The target was a CoA-binding protein from the Terrabacteria group, possibly just one domain of it: MTRTLSRDFTALFAPRSVAVIGASNDHRKYGNWLSAQALRMTGERQVHLVNKRGESVLGQVPLRSLSDLNEAIDLAVITVPVNAFEDAVDDALAAGAGAIVGVTAGFAELGPDGKAIQDRLVRKIRDAGAMLLGPNCLGISDSTTQLTLASNPLPAGRVS

The starting design was a minibinder of 81 residues: MIPPGELVIERNDDSITVRVYDPDSEDGYRDLGELYYDDDDDDSLDDDALDELFEEDPQGFRSAEEFIEFLRDLLEYVRSR

Predicted starting complex, target first:
Amino acid sequence: MTRTLSRDFTALFAPRSVAVIGASNDHRKYGNWLSAQALRMTGERQVHLVNKRGESVLGQVPLRSLSDLNEAIDLAVITVPVNAFEDAVDDALAAGAGAIVGVTAGFAELGPDGKAIQDRLVRKIRDAGAMLLGPNCLGISDSTTQLTLASNPLPAGRVS
Amino acid sequence: MIPPGELVIERNDDSITVRVYDPDSEDGYRDLGELYYDDDDDDSLDDDALDELFEEDPQGFRSAEEFIEFLRDLLEYVRSR
């Protein structure tokens, strides 16, 4: 049985809305860096920052959970630690995410247990009809939709 | 410590580019392949590098082969637009 994913790429490469789960003011964390990148895209798409504590992030009042929205999202970028990753996936899927980009590191360091958790989460996400890129630092870029979500501060698209 | 890996998928006007973070490169990324929309003749994928990468960090795919299937599905999607 052949399975294709050809219909779901719009949420990943041309999202109308992006949520950063794990948004943070701590400049040492991916949640700070990715929130800053996402906010640069507010001219192109809706951007939601999510922080369970409700603390202001980069001058924005975040959602505590995507359940506080009255609308679906297309793309969720998850930057929370490994121990909070599944809860973030559940939040994103309940909000209708068609794609999830996981920037959470640390699964490989758990060895076979971490692989088993990752495999279960991949199955959960696929069963919901969504895509997962990651969970360890997979970036995406699309110069035609002006999308740049990479875990490192390297140039978006082409430089010189 | 295991540094975060970043496999970047980029959609261009005429191709899909796959790159990986490489701080030793001048651009910060090393090219792993490029798939062209209009003809497969010029396609390139570094299968050995992809196999090695996915052994260390599956990135949500069980293998490099599964990732390559994902890229082919993406290419079909782009071509149908």

Every structure and outcome we will see came from computational prediction, and none was measured in an experiment.

At the start, the binder's first strand lay along the target strand running from G139 to D142, held by backbone hydrogen bonds. The binder's second helix covered a hydrophobic patch formed by target F9, F13, M131 and L133. The loop leading into that helix reached target R126, G134 and N136.

## Step 1: R11Y and R81T

We begin with R11Y and R81T. Binder R11, on the first strand, packed against target F13 and D142, formed a salt bridge with D142 and hydrogen-bonded to S141 through its backbone. R81, at the binder's C terminus, had no lasting contact.

The predicted outcome for engagement of the target was a loss, and the starting sequence remained the working design. The variant could not be placed with confidence. Tyrosine may have been too bulky beside target F13, but the mutations were not tested separately.

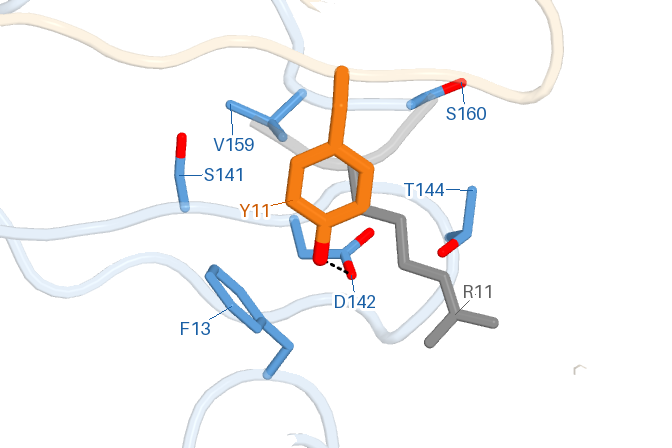
R11Y near target F13, S141 and D142, with the old side chain in gray, the new one in orange and target residues in blue. Each close-up shows one of several predicted models, with close polar atoms joined by dashes; the description keeps to bonds found in a majority of the models.

## Step 2: R11Y, P58V, G60F and F70E

Here R11Y was combined with P58V, G60F and F70E. In the binder's loop, P58 grazed target Q118, and the backbone of G60 hydrogen-bonded to R126 and G134. Binder F70 rested on target F9, M131 and L133.

From what the model said, the combination likely diminished binding greatly. No reliable pose emerged, and there were several suspects besides the tyrosine. Glutamate put a charge at a hydrophobic patch, while phenylalanine may not have suited a backbone shaped around glycine.

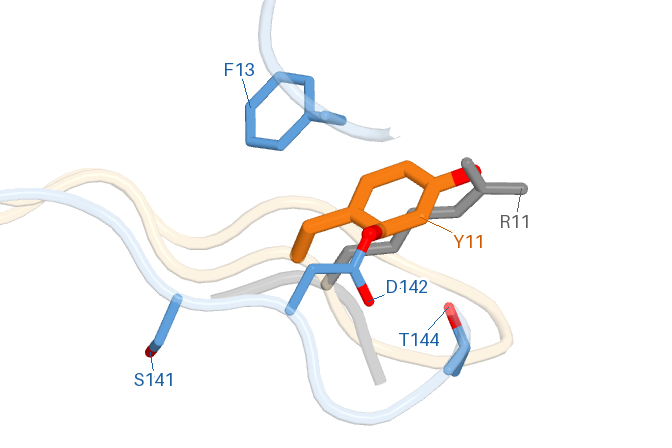
R11Y beside target F13, S141, D142 and T144.

## Step 3: P4T

P4T changed a binder loop residue that only brushed target N136. Against the target, the variant was predicted to perform on par with the working design, and it was not kept.

Threonine brushed N136 just as lightly. Elsewhere, binder Y29 gained a hydrogen bond to target N152 and P58 met A108, while D57 approached the like-charged E109. Position 4 was probably too peripheral for this swap to matter.

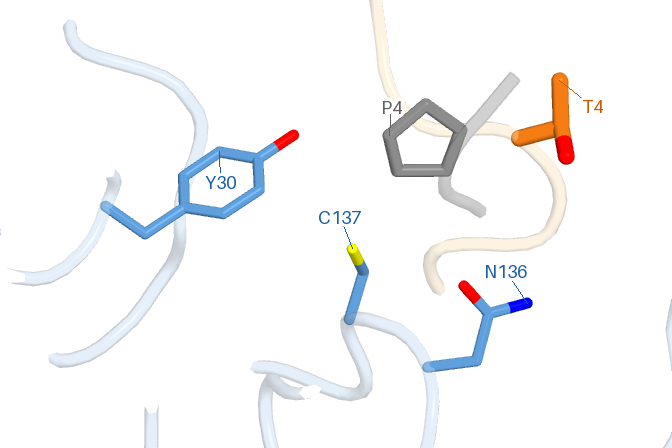
P4T near target Y30, N136 and C137.

## Step 4: R11I

R11I replaced the binder arginine that lay against target F13 and paired with D142. The quick read from the prediction was that it seemed to help binding a great deal, and it became the working design.

Isoleucine still packed on F13 and D142, and its backbone now bonded to target S143 as well as S141. Meanwhile, binder R81 took over the salt bridge to D142 and hydrogen-bonded to T144. A compact, branched side chain favors strand geometry and probably suited F13, with the charge pairing supplied from elsewhere.

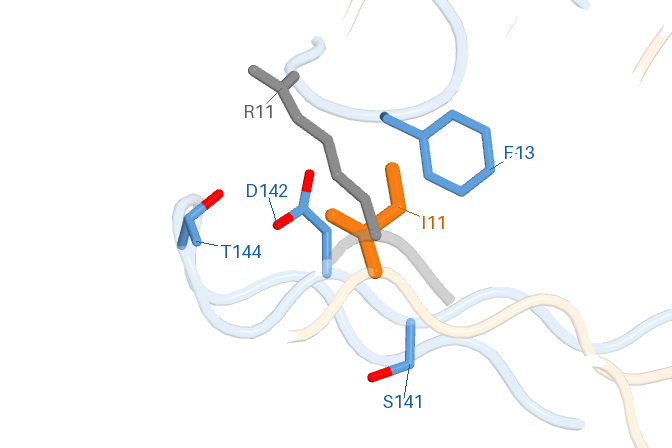
R11I with target F13, S141, D142 and T144.

## Step 5: Y77R

Y77R altered the binder's second helix, where the tyrosine lay on target F9 and hydrogen-bonded to T10. The computed outcome for target engagement was a large loss, so the mutation was dropped.

The model could not settle on a pose. Arginine can donate hydrogen bonds, but it likely made a poor substitute for an aromatic ring against F9.

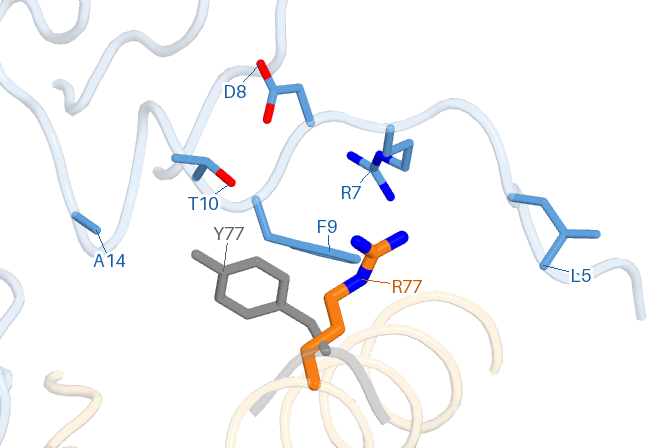
Y77R near target L5, F9, T10 and A14.

## Step 6: E6Q, I11R, Q59N and R62L

This step combined E6Q, I11R, Q59N and R62L. Binder E6 packed on target C137 and L138, and I11 on F13 and D142. Binder Q59 skimmed G134 and C137, while R62 sat near the like-charged R126.

According to the model, the set likely weakened binding, and the working design stood. Q6 gained a hydrogen bond to target N136, N59 bonded to G134 through its backbone, and L62 hardly reached the target. R11 reclaimed D142, while binder R81 lost D142 and T144, and F70 lost L133. Undoing R11I was the likeliest cause, given step 4, though it was not isolated here.

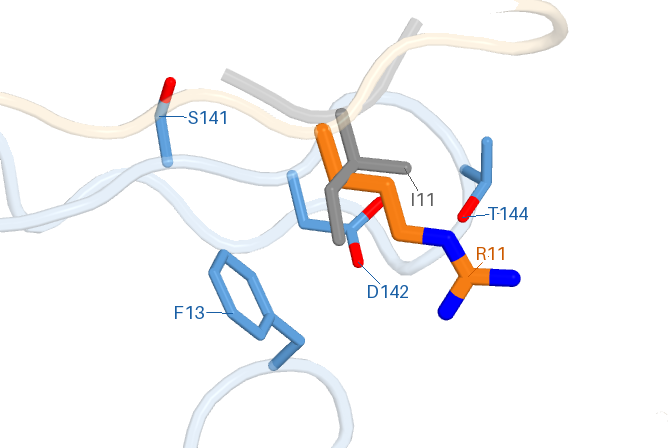
I11R beside target F13, S141, D142 and T144.

## Step 7: E6K

E6K reversed the charge of the first-strand residue lying on target C137 and L138. This variant was predicted to perform better than the working design, and it took that role.

Lysine kept both contacts and added packing and a hydrogen bond with target N136. Binder D57 and P58 also settled against target E109 and A108. The long chain could plausibly lie along the target loop while its amine donated a hydrogen bond. Glutamine had made that bond too, but in step 6 its effect was mixed with other changes.

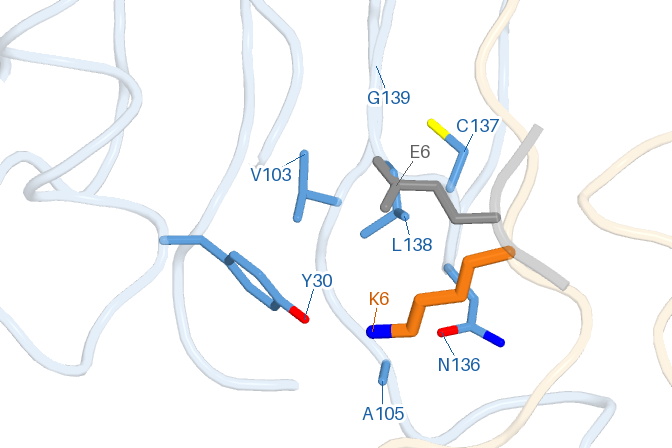
E6K with target Y30, N136, C137 and L138.

## Step 8: R62E

R62E reversed another binder charge, this one close to target R126. In the prediction it seemed about neutral for binding, and it was set aside.

Glutamate made no stable contact with the target, although binder Y29 picked up L138. Removing an apparent repulsion bought little, perhaps because position 62 was free to point into solvent.

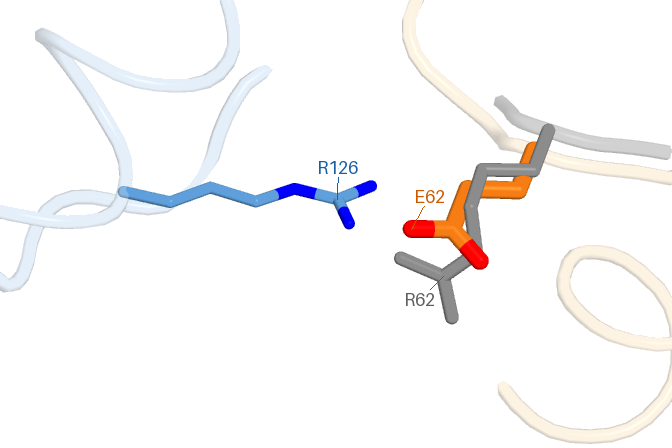
R62E near target R126.

## Step 9: L7I and D73E

Next came L7I and D73E. Binder L7 made a backbone hydrogen bond with target L138, and D73 packed on target L5 and F9. The predicted outcome was essentially no change, and neither was retained.

Both new residues reproduced the old contacts, as conservative swaps often do. Binder K6 gained target Y30, and Y29 replaced Y21 against L138, to no apparent net effect.

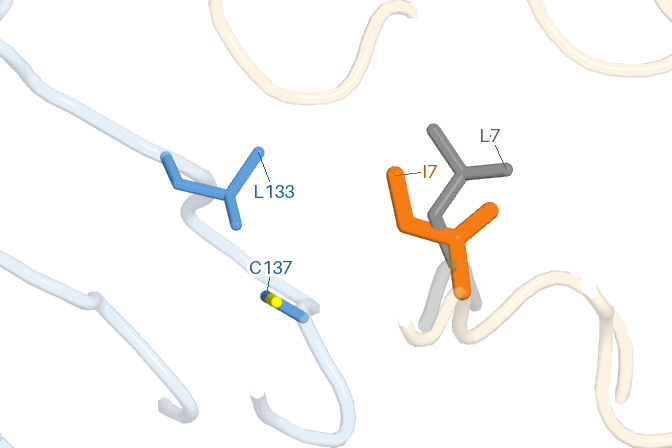
L7I beside target L133 and C137.

## Step 10: L74Y

L74Y changed the binder helix residue that packed against target F9 and F13. The model suggested that it sharply diminished binding, and the working design stayed.

No trustworthy pose was found. Leucine had apparently fitted snugly against those rings, leaving little room for a larger, rigid side chain with a polar tip.

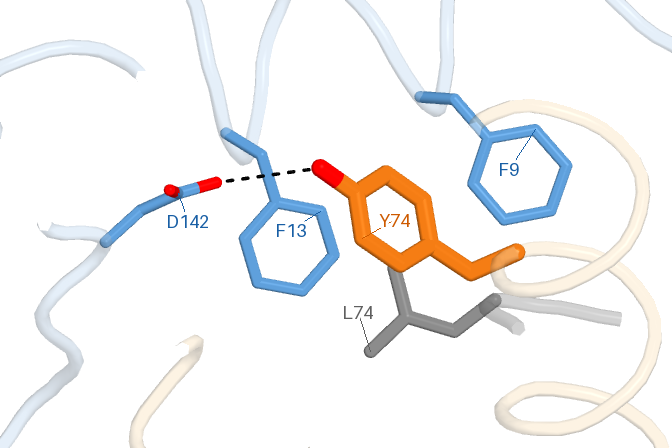
L74Y with target F9, F13 and D142.

## Step 11: L7P, I9F, R62M and R81K

These mutations were L7P, I9F, R62M and R81K. Binder L7 bonded to the backbone of target L138, while I9 packed on F13 and L133 and paired with G139 and S141. R62 still sat near target R126, and R81 held D142 and T144.

The variant was predicted to perform worse than the working design and was discarded. The pose shifted, and binder D57 and P58 left target E109 and A108. Positions 7 and 9 kept their backbone bonds, K81 kept the arginine's partners, and M62 made no steady contact. The new phenylalanine, however, lost target F13. Its bulk, or proline's constraint on the strand, may have been responsible.

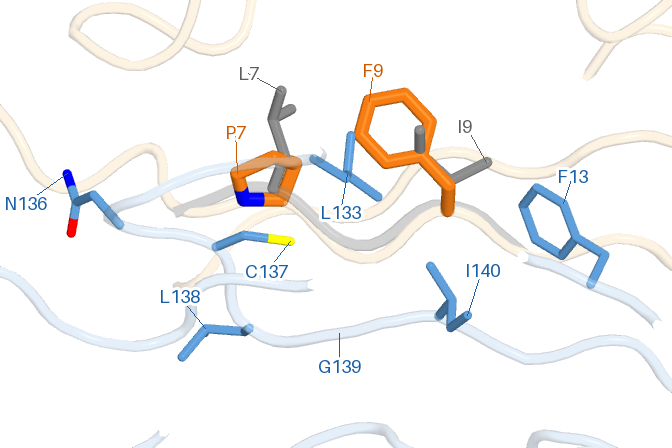
I9F and L7P near target F13, L133, L138 and G139.

## Step 12: V8T and P58L

V8T came with P58L. Binder V8 packed on target L138, and P58 on A108. At a glance, the pair seemed neutral for predicted binding, and it was not adopted.

The more polar T8 only grazed target L138, G139, I140 and A150, while L58 packed on E109 instead of A108. Binder K6 lost C137 and Y21 lost L138. Either those contacts mattered little or the changes offset each other.

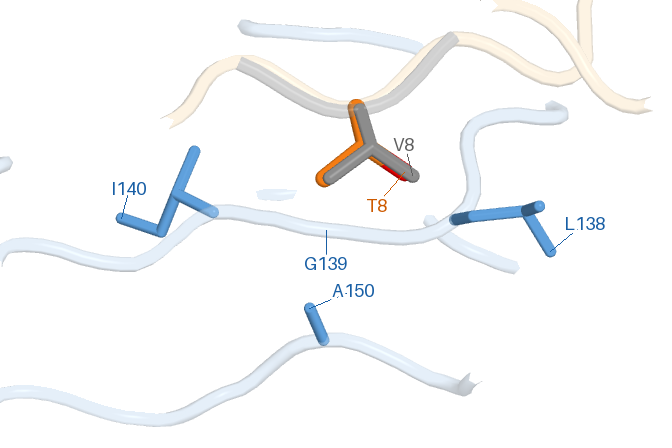
V8T with target L138, G139, I140 and A150.

## Step 13: M1V and Y21W

M1V changed the binder's N terminus, which had no persistent contact, and Y21W changed a second-strand residue lying on target L138 and P153. The modelled outcome was little or no change, so the working design remained.

V1 stayed free. Tryptophan packed on target P153 and P155, leaving L138 to binder Y29, so it probably just traded one surface for another.

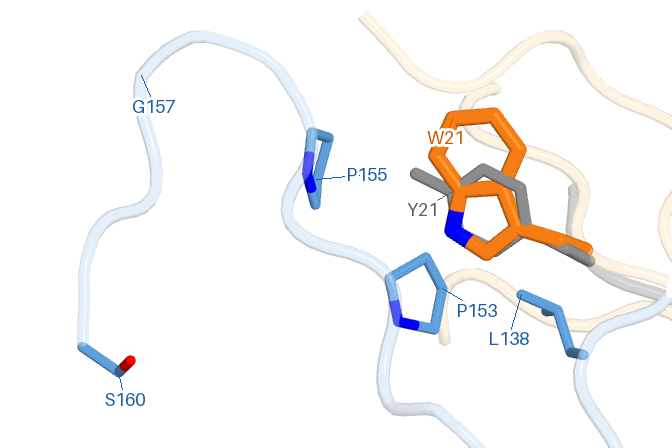
Y21W near target L138, P153 and P155.

## Step 14: V8L and D43S

V8L was paired with D43S. Binder V8 touched target L138, whereas D43 lay in a loop with no regular target contact. From what the model said, the pair likely enhanced binding, and both were carried forward.

Leucine packed across target L138, G139 and I140, while S43 stayed off the interface. Binder L7 added a backbone bond to G139, and Y29 met L138. Leucine's longer hydrophobic reach, compared with valine or threonine, was a plausible explanation, although D43S may have contributed.

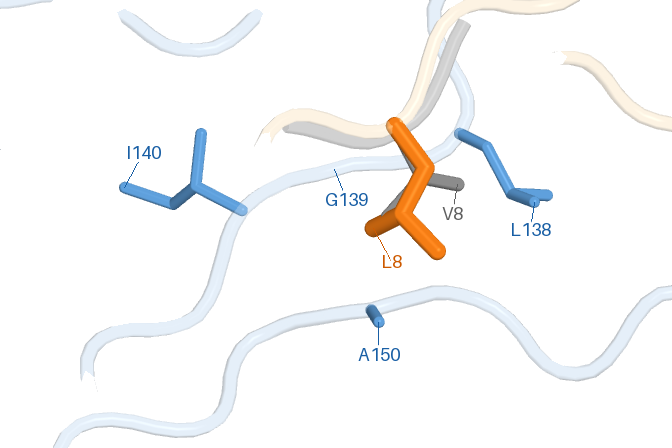
V8L with target L138, G139, I140 and A150.

## Step 15: N12S, D51E, F54L and E56N

Here the mutations were N12S, D51E, F54L and E56N. Binder N12 brushed target S143 and T144. In the binder's first helix, E56 brushed A108 and E109, while D51 and F54 had no consistent contact.

The variant was predicted to outperform the working design and replaced it. The new residues touched the target as little as the old ones. Binder Q59 gained packing on target N136, and D13 lost a hydrogen bond to S143. These contacts did not explain the gain.

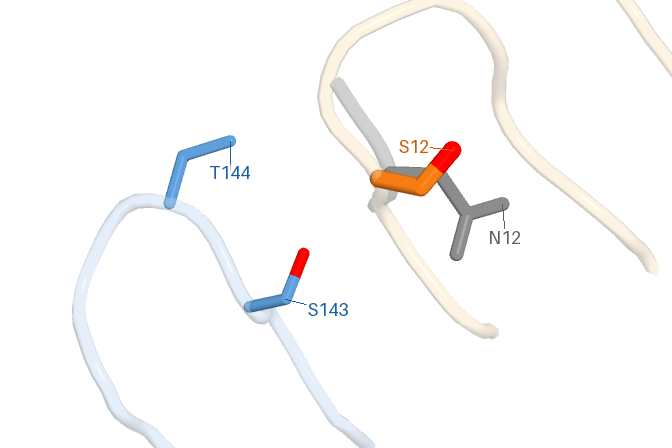
N12S beside target S143 and T144.

## What the target wanted

The best design overall carried E6K, V8L, R11I, N12S, D43S, D51E, F54L and E56N: MIPPGKLLIEISDDSITVRVYDPDSEDGYRDLGELYYDDDDDSSLDDDALEELLENDPQGFRSAEEFIEFLRDLLEYVRSR

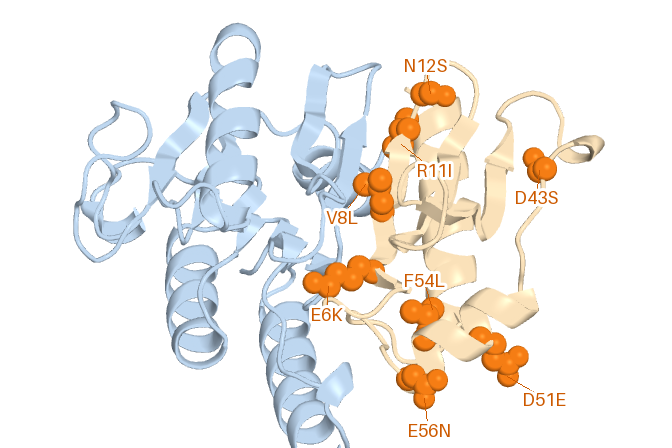
The whole final complex, with the target in pale blue, the binder in pale orange and side chains that differ from the start as orange spheres.

It was predicted to bind far better than the start, with a confidently modelled interface.

The predictions favored a binder strand paired with the target backbone from L138 to S143. Along it, they favored lysine at 6 to reach target N136, and aliphatic side chains at 8, 9 and 11: leucine over L138 to I140, and isoleucines against F13. Target D142 was best served from binder position 81, where arginine or lysine could form the salt bridge.

On the binder's second helix, they favored keeping F70, L74 and Y77 over the hydrophobic patch around target F9. Binder G60 and E66 held target R126, while the swaps at positions 1, 4, 21, 62 and 73 seemed to offer little.

Above all, the predictions argued against arginine at 77 and tyrosine at 74, and they preferred isoleucine to arginine at 11. With less certainty, since these appeared only in combinations, they also disfavored aromatic rings at 9, 11 and 60, proline at 7 and a negative charge at 70.